# Substitutions in a nanobody against a DUF1491 family protein

The target, a DUF1491 family protein from Alphaproteobacteria: MSARLKTEIWVAAMIRRYEAQGVPVMVIAKGDVDGGAVLVKHNRFAAGCRLYAQVRTPEGAAAWMAVAGGDKAGDDARAQEMACDDYIRRERDIDPDVWAIEVEDARGVFTPDGAVVS

The starting nanobody, numbered sequentially along its chain: QVQLVESGGGLVQAGGSLRLACIASGRTSSLRTMAWFRQAPGKEREFVAAILRPGDTTYYGESVKGRFTISRDNAKNTVYLQMNRLKPEDTAVYFCAAVREYLADVSIPSLYDFWGQGTQVTVSS

Predicted complex (target, then binder):
Amino acid sequence: MSARLKTEIWVAAMIRRYEAQGVPVMVIAKGDVDGGAVLVKHNRFAAGCRLYAQVRTPEGAAAWMAVAGGDKAGDDARAQEMACDDYIRRERDIDPDVWAIEVEDARGVFTPDGAVVS
Amino acid sequence: QVQLVESGGGLVQAGGSLRLACIASGRTSSLRTMAWFRQAPGKEREFVAAILRPGDTTYYGESVKGRFTISRDNAKNTVYLQMNRLKPEDTAVYFCAAVREYLADVSIPSLYDFWGQGTQVTVSS
């Protein structure tokens, strides 16, 4: 297995990087500081909302999976955001160690760091 | 630490049904992907089915699609494999596997951290 940063440090670095680009990033739920998994809510407001989860690859490269929201939740941006929030709520009910981070990105400049898998 | 224990294997005639259970114990709240694999003698371990948490997203190997159903009971930390219309080629040791992450490819055994001891399923003709 590849070594990885403590989750708290990774989250702080992400916030700092996107704040420097003028993209607000907020911790909407704090998880385990050492090894908590991270969910990223990409909120584009009227353009939609999608939730990403970290995934493991055979090569150890960073990768992400869209797990809620987007076109699967319909065409309505509010419905897409509600699907993301429902997923976060259900996941945290089962695993309170998970982090949820919201990226408020009206202009669409955010991309997950790593490949997005289907 | 996580332990996985399979049950429900046995001998069944072709066309019959079995239901396997995999009970997870230990620190199980973060097991995001659980799966069944099987291995016949002299063959490589074959992906059977996987289920993600939360939600009900499931994946199936081509040889079992339409005949097998994976499901879970979060209250019991148990994943089930309902096997219908069994064929002699389904004869194998069935292993439960789990990992705390989502996977880029659920069919790759090396991506799973935790494994059960396996339960034998024998389908007679």

All structures and binding outcomes here are computed, and none comes from an experiment.

## Step 1: L103->F

The binder's L103, in CDR3, rests against target R56. What happens when phenylalanine takes its place?

Computed binding goes down sharply, so the starting nanobody remains the parent sequence, on which the next step builds. The model finds no reliable pose for the variant. The rigid ring may fit poorly, but there are no contacts to confirm this.

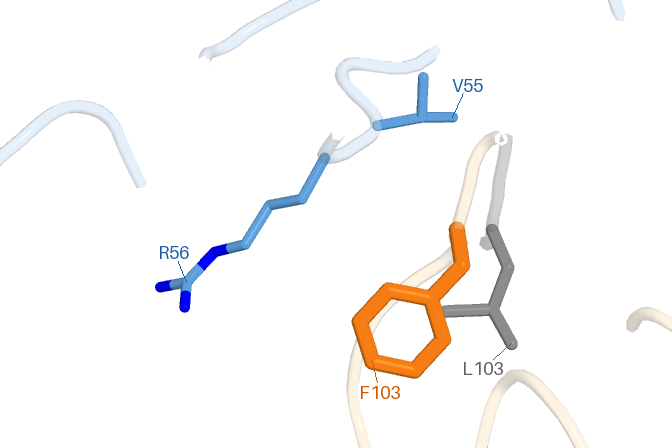
Binder L103->F is shown near target V55 and R56, with the old side chain gray, the new one orange and target residues blue. These views use one predicted model apiece and draw its polar contacts as dashes; the text counts only contacts that most of the models share.

## Step 2: Y102->F

In CDR3, the binder's Y102 touches target A53, V55 and M65, hydrogen-bonds to Y87 and pairs backbone to backbone with R56. Does removing its hydroxyl matter?

The variant ranks about the same, and the parent sequence stays. F102 loses the contacts with target Y87 and V55, while binder I108 gains one with target P58. The hydroxyl appears dispensable here, or its loss is offset.

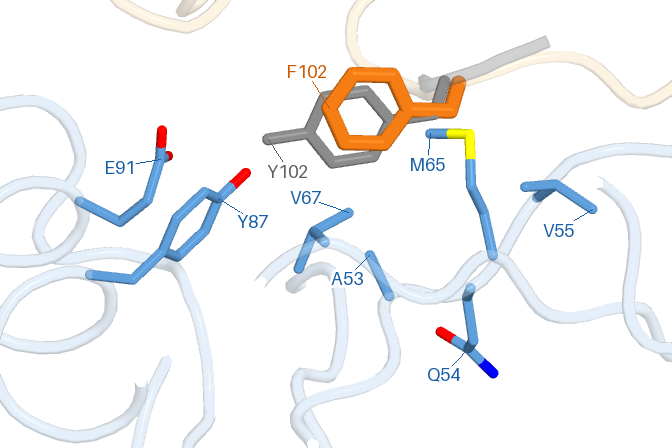
Binder Y102->F is shown with target residues including A53, V55, M65 and Y87.

## Step 3: P54->L and Y102->W

The binder's P54, in CDR2, lies against target Y87, R90 and E91, while its Y102 meets target A53, V55 and M65. How do leucine at 54 and tryptophan at 102 fare together?

The pair is predicted to strengthen binding, and both enter the parent sequence. L54 keeps proline's partners. W102 retains tyrosine's contacts and also reaches target A37, L39 and E91, while binder L111 picks up target T57. The larger ring plausibly fills this mostly nonpolar patch better, though this step cannot divide the credit.

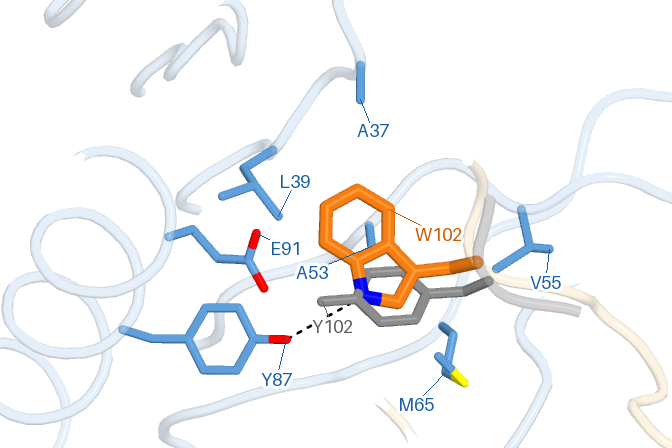
Binder Y102->W appears among target A37, L39, A53, V55, M65, Y87 and E91.

## Step 4: R32->E and R53->Y

Binder R32, in CDR1, forms salt bridges with target E91 and D95. Binder R53, in CDR2, pairs with target E91 and touches I94. What if they become glutamate and tyrosine, respectively?

By the model, this variant is far less likely to bind, and it is set aside. No dependable pose emerges. Removing two positive charges and adding a negative one probably clashes with the acidic target helix, but neither substitution can be blamed alone.

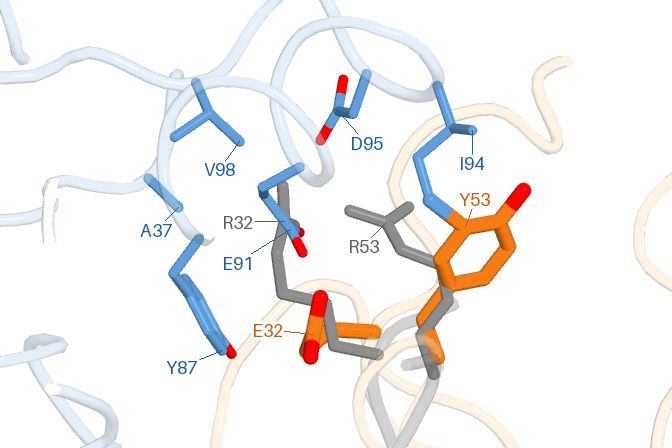
Binder R32->E and R53->Y are drawn with target residues including E91, I94 and D95.

## Step 5: S30->W

The binder's S30, in CDR1, only grazes target D95. What does a much larger tryptophan do there?

It is expected to enhance affinity and joins the parent sequence. W30 itself makes no persistent target contact. Instead, binder S29 now meets target I94, and binder R100 forms salt bridges with target D95 and D97. The benefit may be indirect, through a shift in how the loops sit.

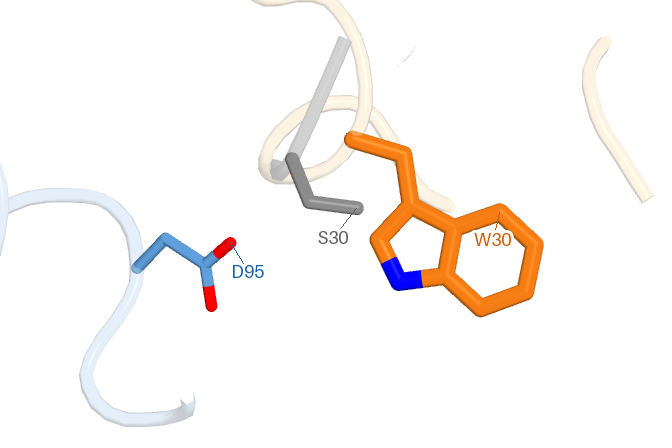
Binder S30->W is shown beside target D95.

## Step 6: E101->S

Binder E101, in CDR3, lies along target R56 and forms a salt bridge with it. How does serine compare?

Computed binding goes down, so E101 stays. S101 still touches R56, but offers a hydrogen bond in place of the charge pair, a likely reason for the drop. Binder W30 gains a contact with target D95, while binder S29 and R32 lose their packing against the target helix.

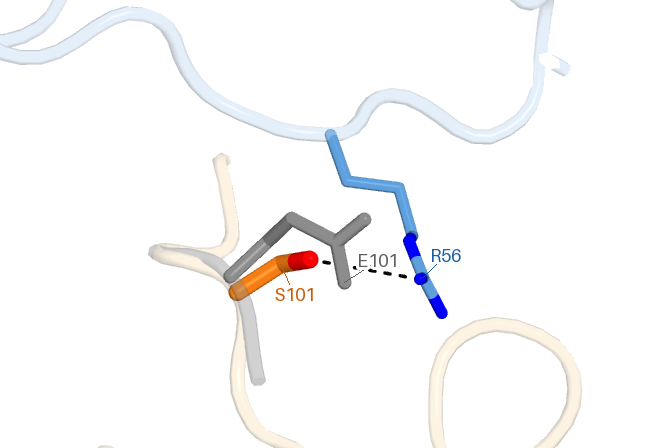
Binder E101->S appears next to target R56.

## Step 7: W102->Y

The binder's W102 spans target A37, L39, A53, V55, M65, Y87 and E91. With binder L54 and W30 in place, what follows from restoring tyrosine?

The variant ranks far worse, and W102 is retained. Y102 keeps only its contact with target M65 and its backbone bond to R56. Other contacts also vanish, including the salt bridge from binder R100 to target D95. This step isolates tryptophan's contribution and suggests that its broad ring helps seat the whole interface.

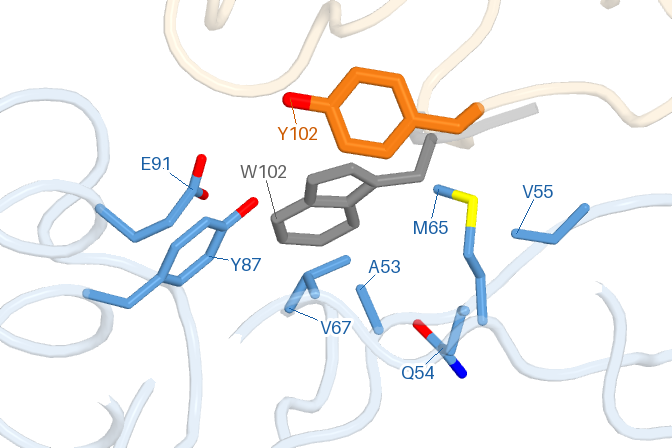
Binder W102->Y is drawn with target residues including A53, V55, M65 and Y87.

## Step 8: R53->H and L54->D

In CDR2, binder R53 engages target E91 and I94, and binder L54 leans on target Y87, R90 and E91. What comes of histidine at 53 with aspartate at 54?

Together they are predicted to weaken binding greatly, and neither is kept. H53 trades the salt bridge to E91 for a hydrogen bond, D54 holds no lasting contact, and binder R100 loses target D95. Lost positive charge and lost nonpolar packing could both contribute.

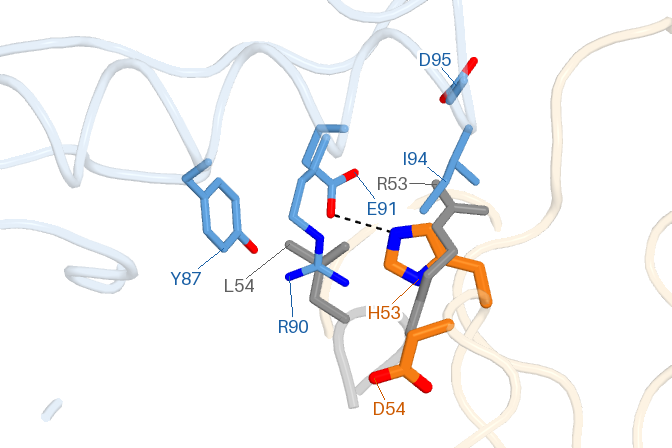
Binder R53->H and L54->D appear with target Y87, R90, E91, I94 and D95.

## Step 9: L54->W

Suppose binder L54, against target Y87, R90 and E91, becomes tryptophan instead. Which way does the prediction move?

This substitution is expected to reduce affinity, so leucine remains. W54 keeps those partners, adds target I94 and hydrogen-bonds to E91, while binder R32 loses its packing against E91. The contacts do not readily explain the decline: touching more of the target need not mean fitting it better.

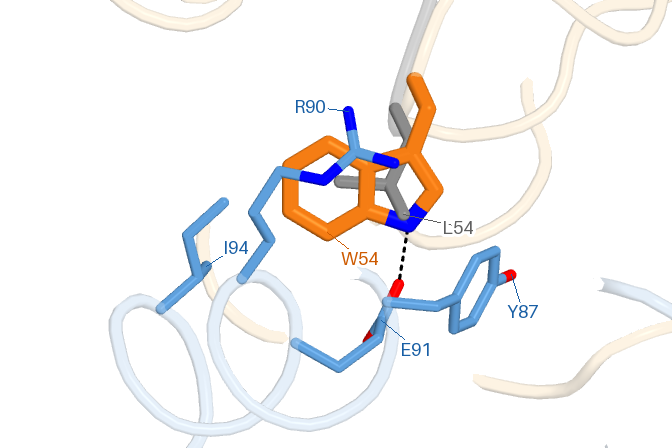
Binder L54->W is shown with target Y87, R90, E91 and I94.

## Step 10: R32->T

Binder R32 presses against target E91 and forms salt bridges with both E91 and D95. What is the effect of a small, neutral threonine?

Computed binding goes up, and T32 enters the parent sequence. It has no stable target contact, but binder R53 now pairs with target D95, and binder W30 hydrogen-bonds to target D97. Binder R100 gives up its bridges to those aspartates, and W102 loses target V55. One reading is that removing an arginine from a crowded spot lets R53 serve both acids of the helix.

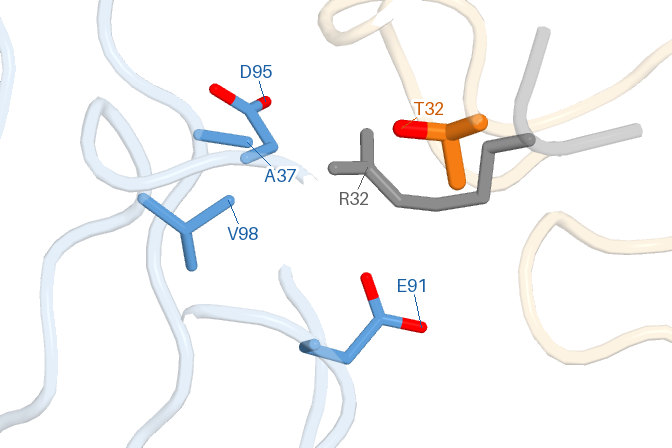
Binder R32->T is drawn near target A37, E91, D95 and V98.

## Step 11: L111->F

The binder's L111, in CDR3, contacts target R56 and P58, and its backbone hydrogen-bonds to R56. How does phenylalanine do here?

It ranks worse, leaving the parent sequence unchanged. F111 touches target T57 and P58 but no longer holds R56, and binder W102 loses its backbone bond to R56 too. The ring seems to disturb how CDR3 wraps this arginine.

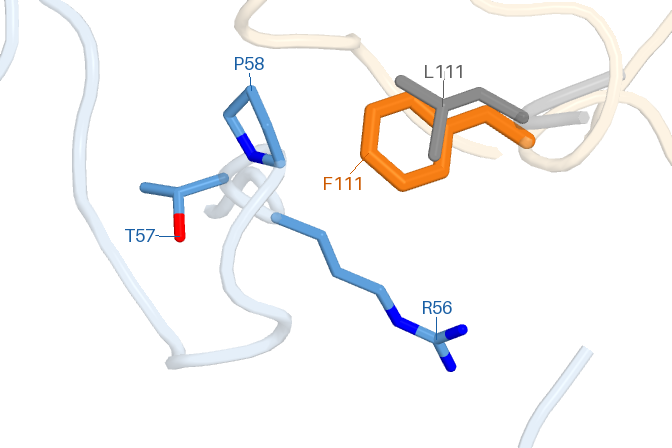
Binder L111->F appears beside target R56, T57 and P58.

## Step 12: L54->K

Binder L54 still sits against target Y87, R90 and E91. What happens if it becomes a positively charged lysine?

The model makes binding much less likely, and L54 is kept. The variant cannot be placed with confidence, so any reason is tentative. Although E91 is nearby, lysine may be repelled by R90 or pack less snugly than branched leucine.

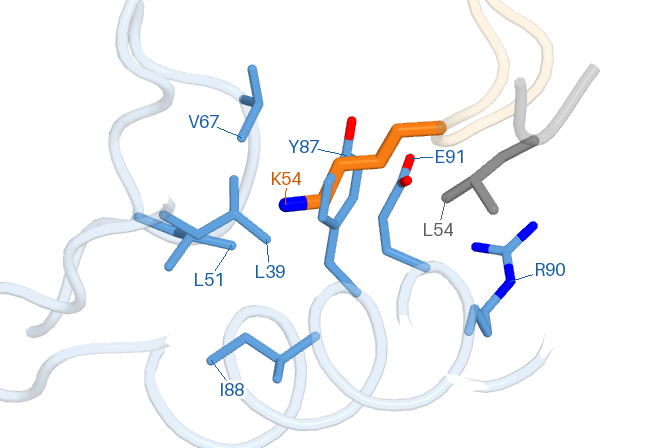
Binder L54->K is laid onto the earlier design's pose, near target residues including Y87, R90 and E91.

## Step 13: L103->D

Binder L103 lies against the positively charged target R56. How does a negatively charged aspartate compare?

It is predicted to weaken binding substantially and is not carried forward. D103 merely brushes target V55, R56 and M65, with no salt bridge, and binder W102 loses its hydrogen bond to target Y87. Leucine probably supplies close nonpolar packing that a short, charged side chain cannot.

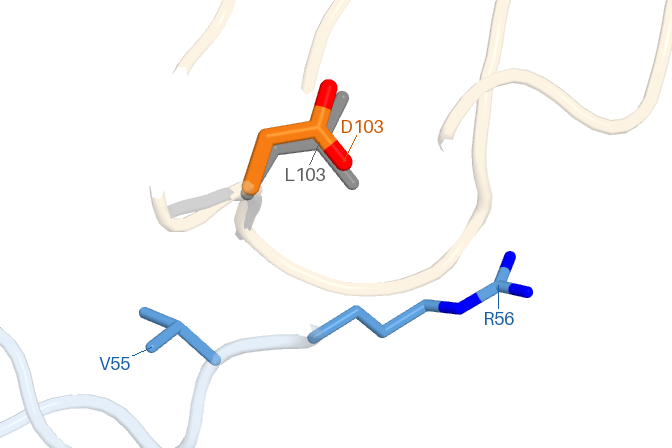
Binder L103->D is shown near target V55 and R56.

## Step 14: R100->K and A104->L

In CDR3, binder R100 now forms a salt bridge with target D32, touches G35 and hydrogen-bonds to its backbone. Binder A104 contacts target T57 and pairs with the backbone of R56. What do lysine at 100 and leucine at 104 bring?

Computed binding goes down steeply, and both are dropped. K100 keeps only the bond to G35. L104 retains alanine's contacts and adds target V117, while binder R27 pairs with target D97. The lost D32 bridge is a plausible cause, but the extra bulk at 104 cannot be excluded.

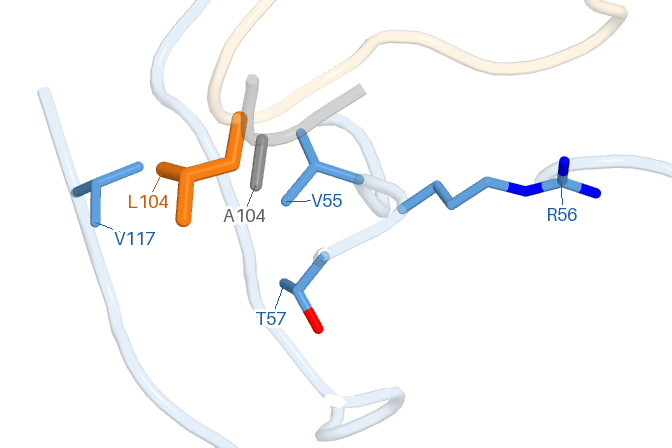
Binder A104->L appears with target V55, R56, T57 and V117.

## Step 15: R53->G

Binder R53 bridges target E91 and D95 while resting on I94. What if glycine removes the side chain altogether?

This is expected to reduce affinity greatly, so R53 stays. The model settles on no trustworthy pose. Losing the charge pairs and packing is the likely reason, and glycine may also loosen CDR2.

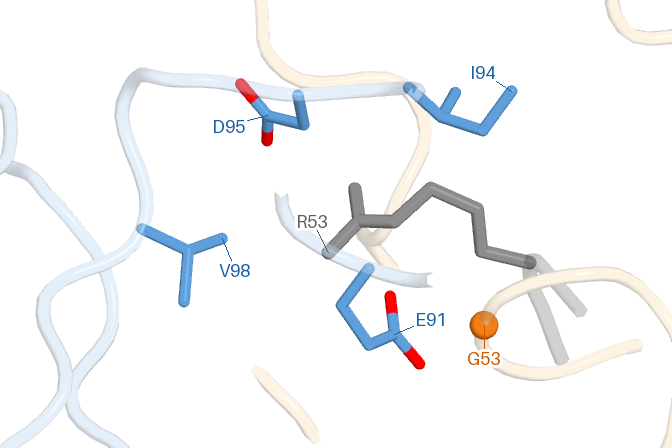
Binder R53->G is drawn with target E91, I94, D95 and V98.

## Step 16: R53->S

How does serine, small but able to hydrogen-bond, fare where binder R53 meets target E91, I94 and D95?

It ranks far worse than the parent sequence, which stands. S53 makes only a hydrogen bond to E91. Binder W30 and W102 gain contacts with target D95 and V98, respectively, while binder R100 loses its bond to target G35. Together with the glycine result, this suggests that arginine's reach and charge matter here.

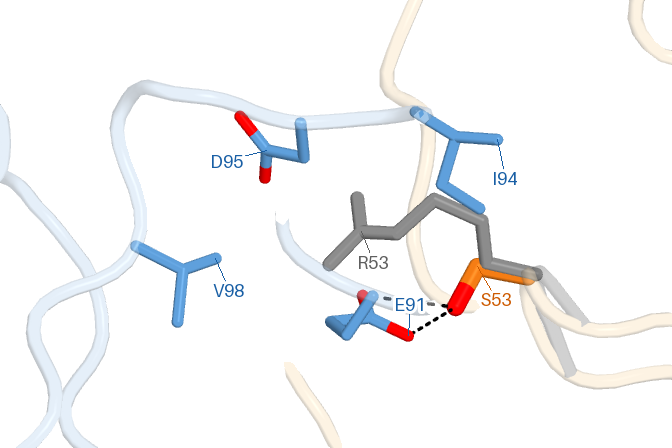
Binder R53->S is shown with target E91, I94, D95 and V98.

## The resulting nanobody and what the target wants

The best design overall: QVQLVESGGGLVQAGGSLRLACIASGRTSWLTTMAWFRQAPGKEREFVAAILRLGDTTYYGESVKGRFTISRDNAKNTVYLQMNRLKPEDTAVYFCAAVREWLADVSIPSLYDFWGQGTQVTVSS

It carries S30->W, R32->T, P54->L and Y102->W, ranks far better than the starting nanobody and has a confidently predicted interface.

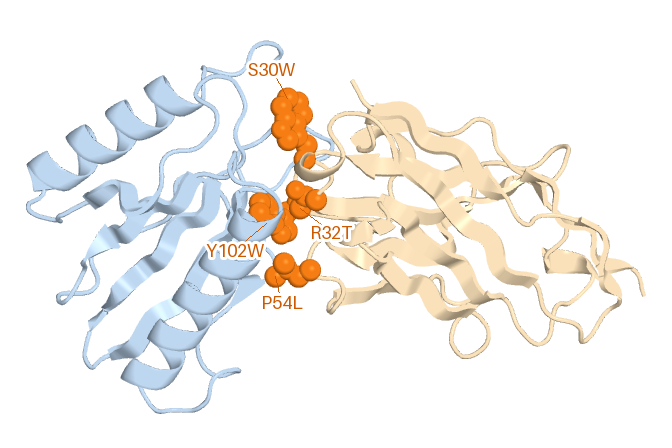
The whole final complex shows the target in pale blue, the binder in pale orange and the side chains that differ from the start as orange spheres.

The predictions favor a CDR3 that places tryptophan at 102 against target A37, L39, A53 and M65, and that closely surrounds target R56. Binder E101 and D113 supply negative charges for that arginine, while W102, A104 and L111 hold it through backbone hydrogen bonds. Leucine is preferred to phenylalanine at binder 103 and 111, and to aspartate at 103. Binder R100, paired with target D32, and the small A104 are favored too, though they are only tested together.

Along the target helix from Y87 to D95, the predictions favor a long, positive arginine at binder 53 and a medium-sized nonpolar residue at 54, with binder D56 pairing with target R90. In CDR1, they prefer tryptophan at 30 and threonine at 32, which may act largely through their neighbors.

By the model, the things to avoid are shortening binder R53, putting a charge or a bulky ring at 54, and removing the acid at 101. Opposite charge alone is an unreliable guide: binder R32 forms salt bridges with the target, yet computed binding goes up when threonine replaces it.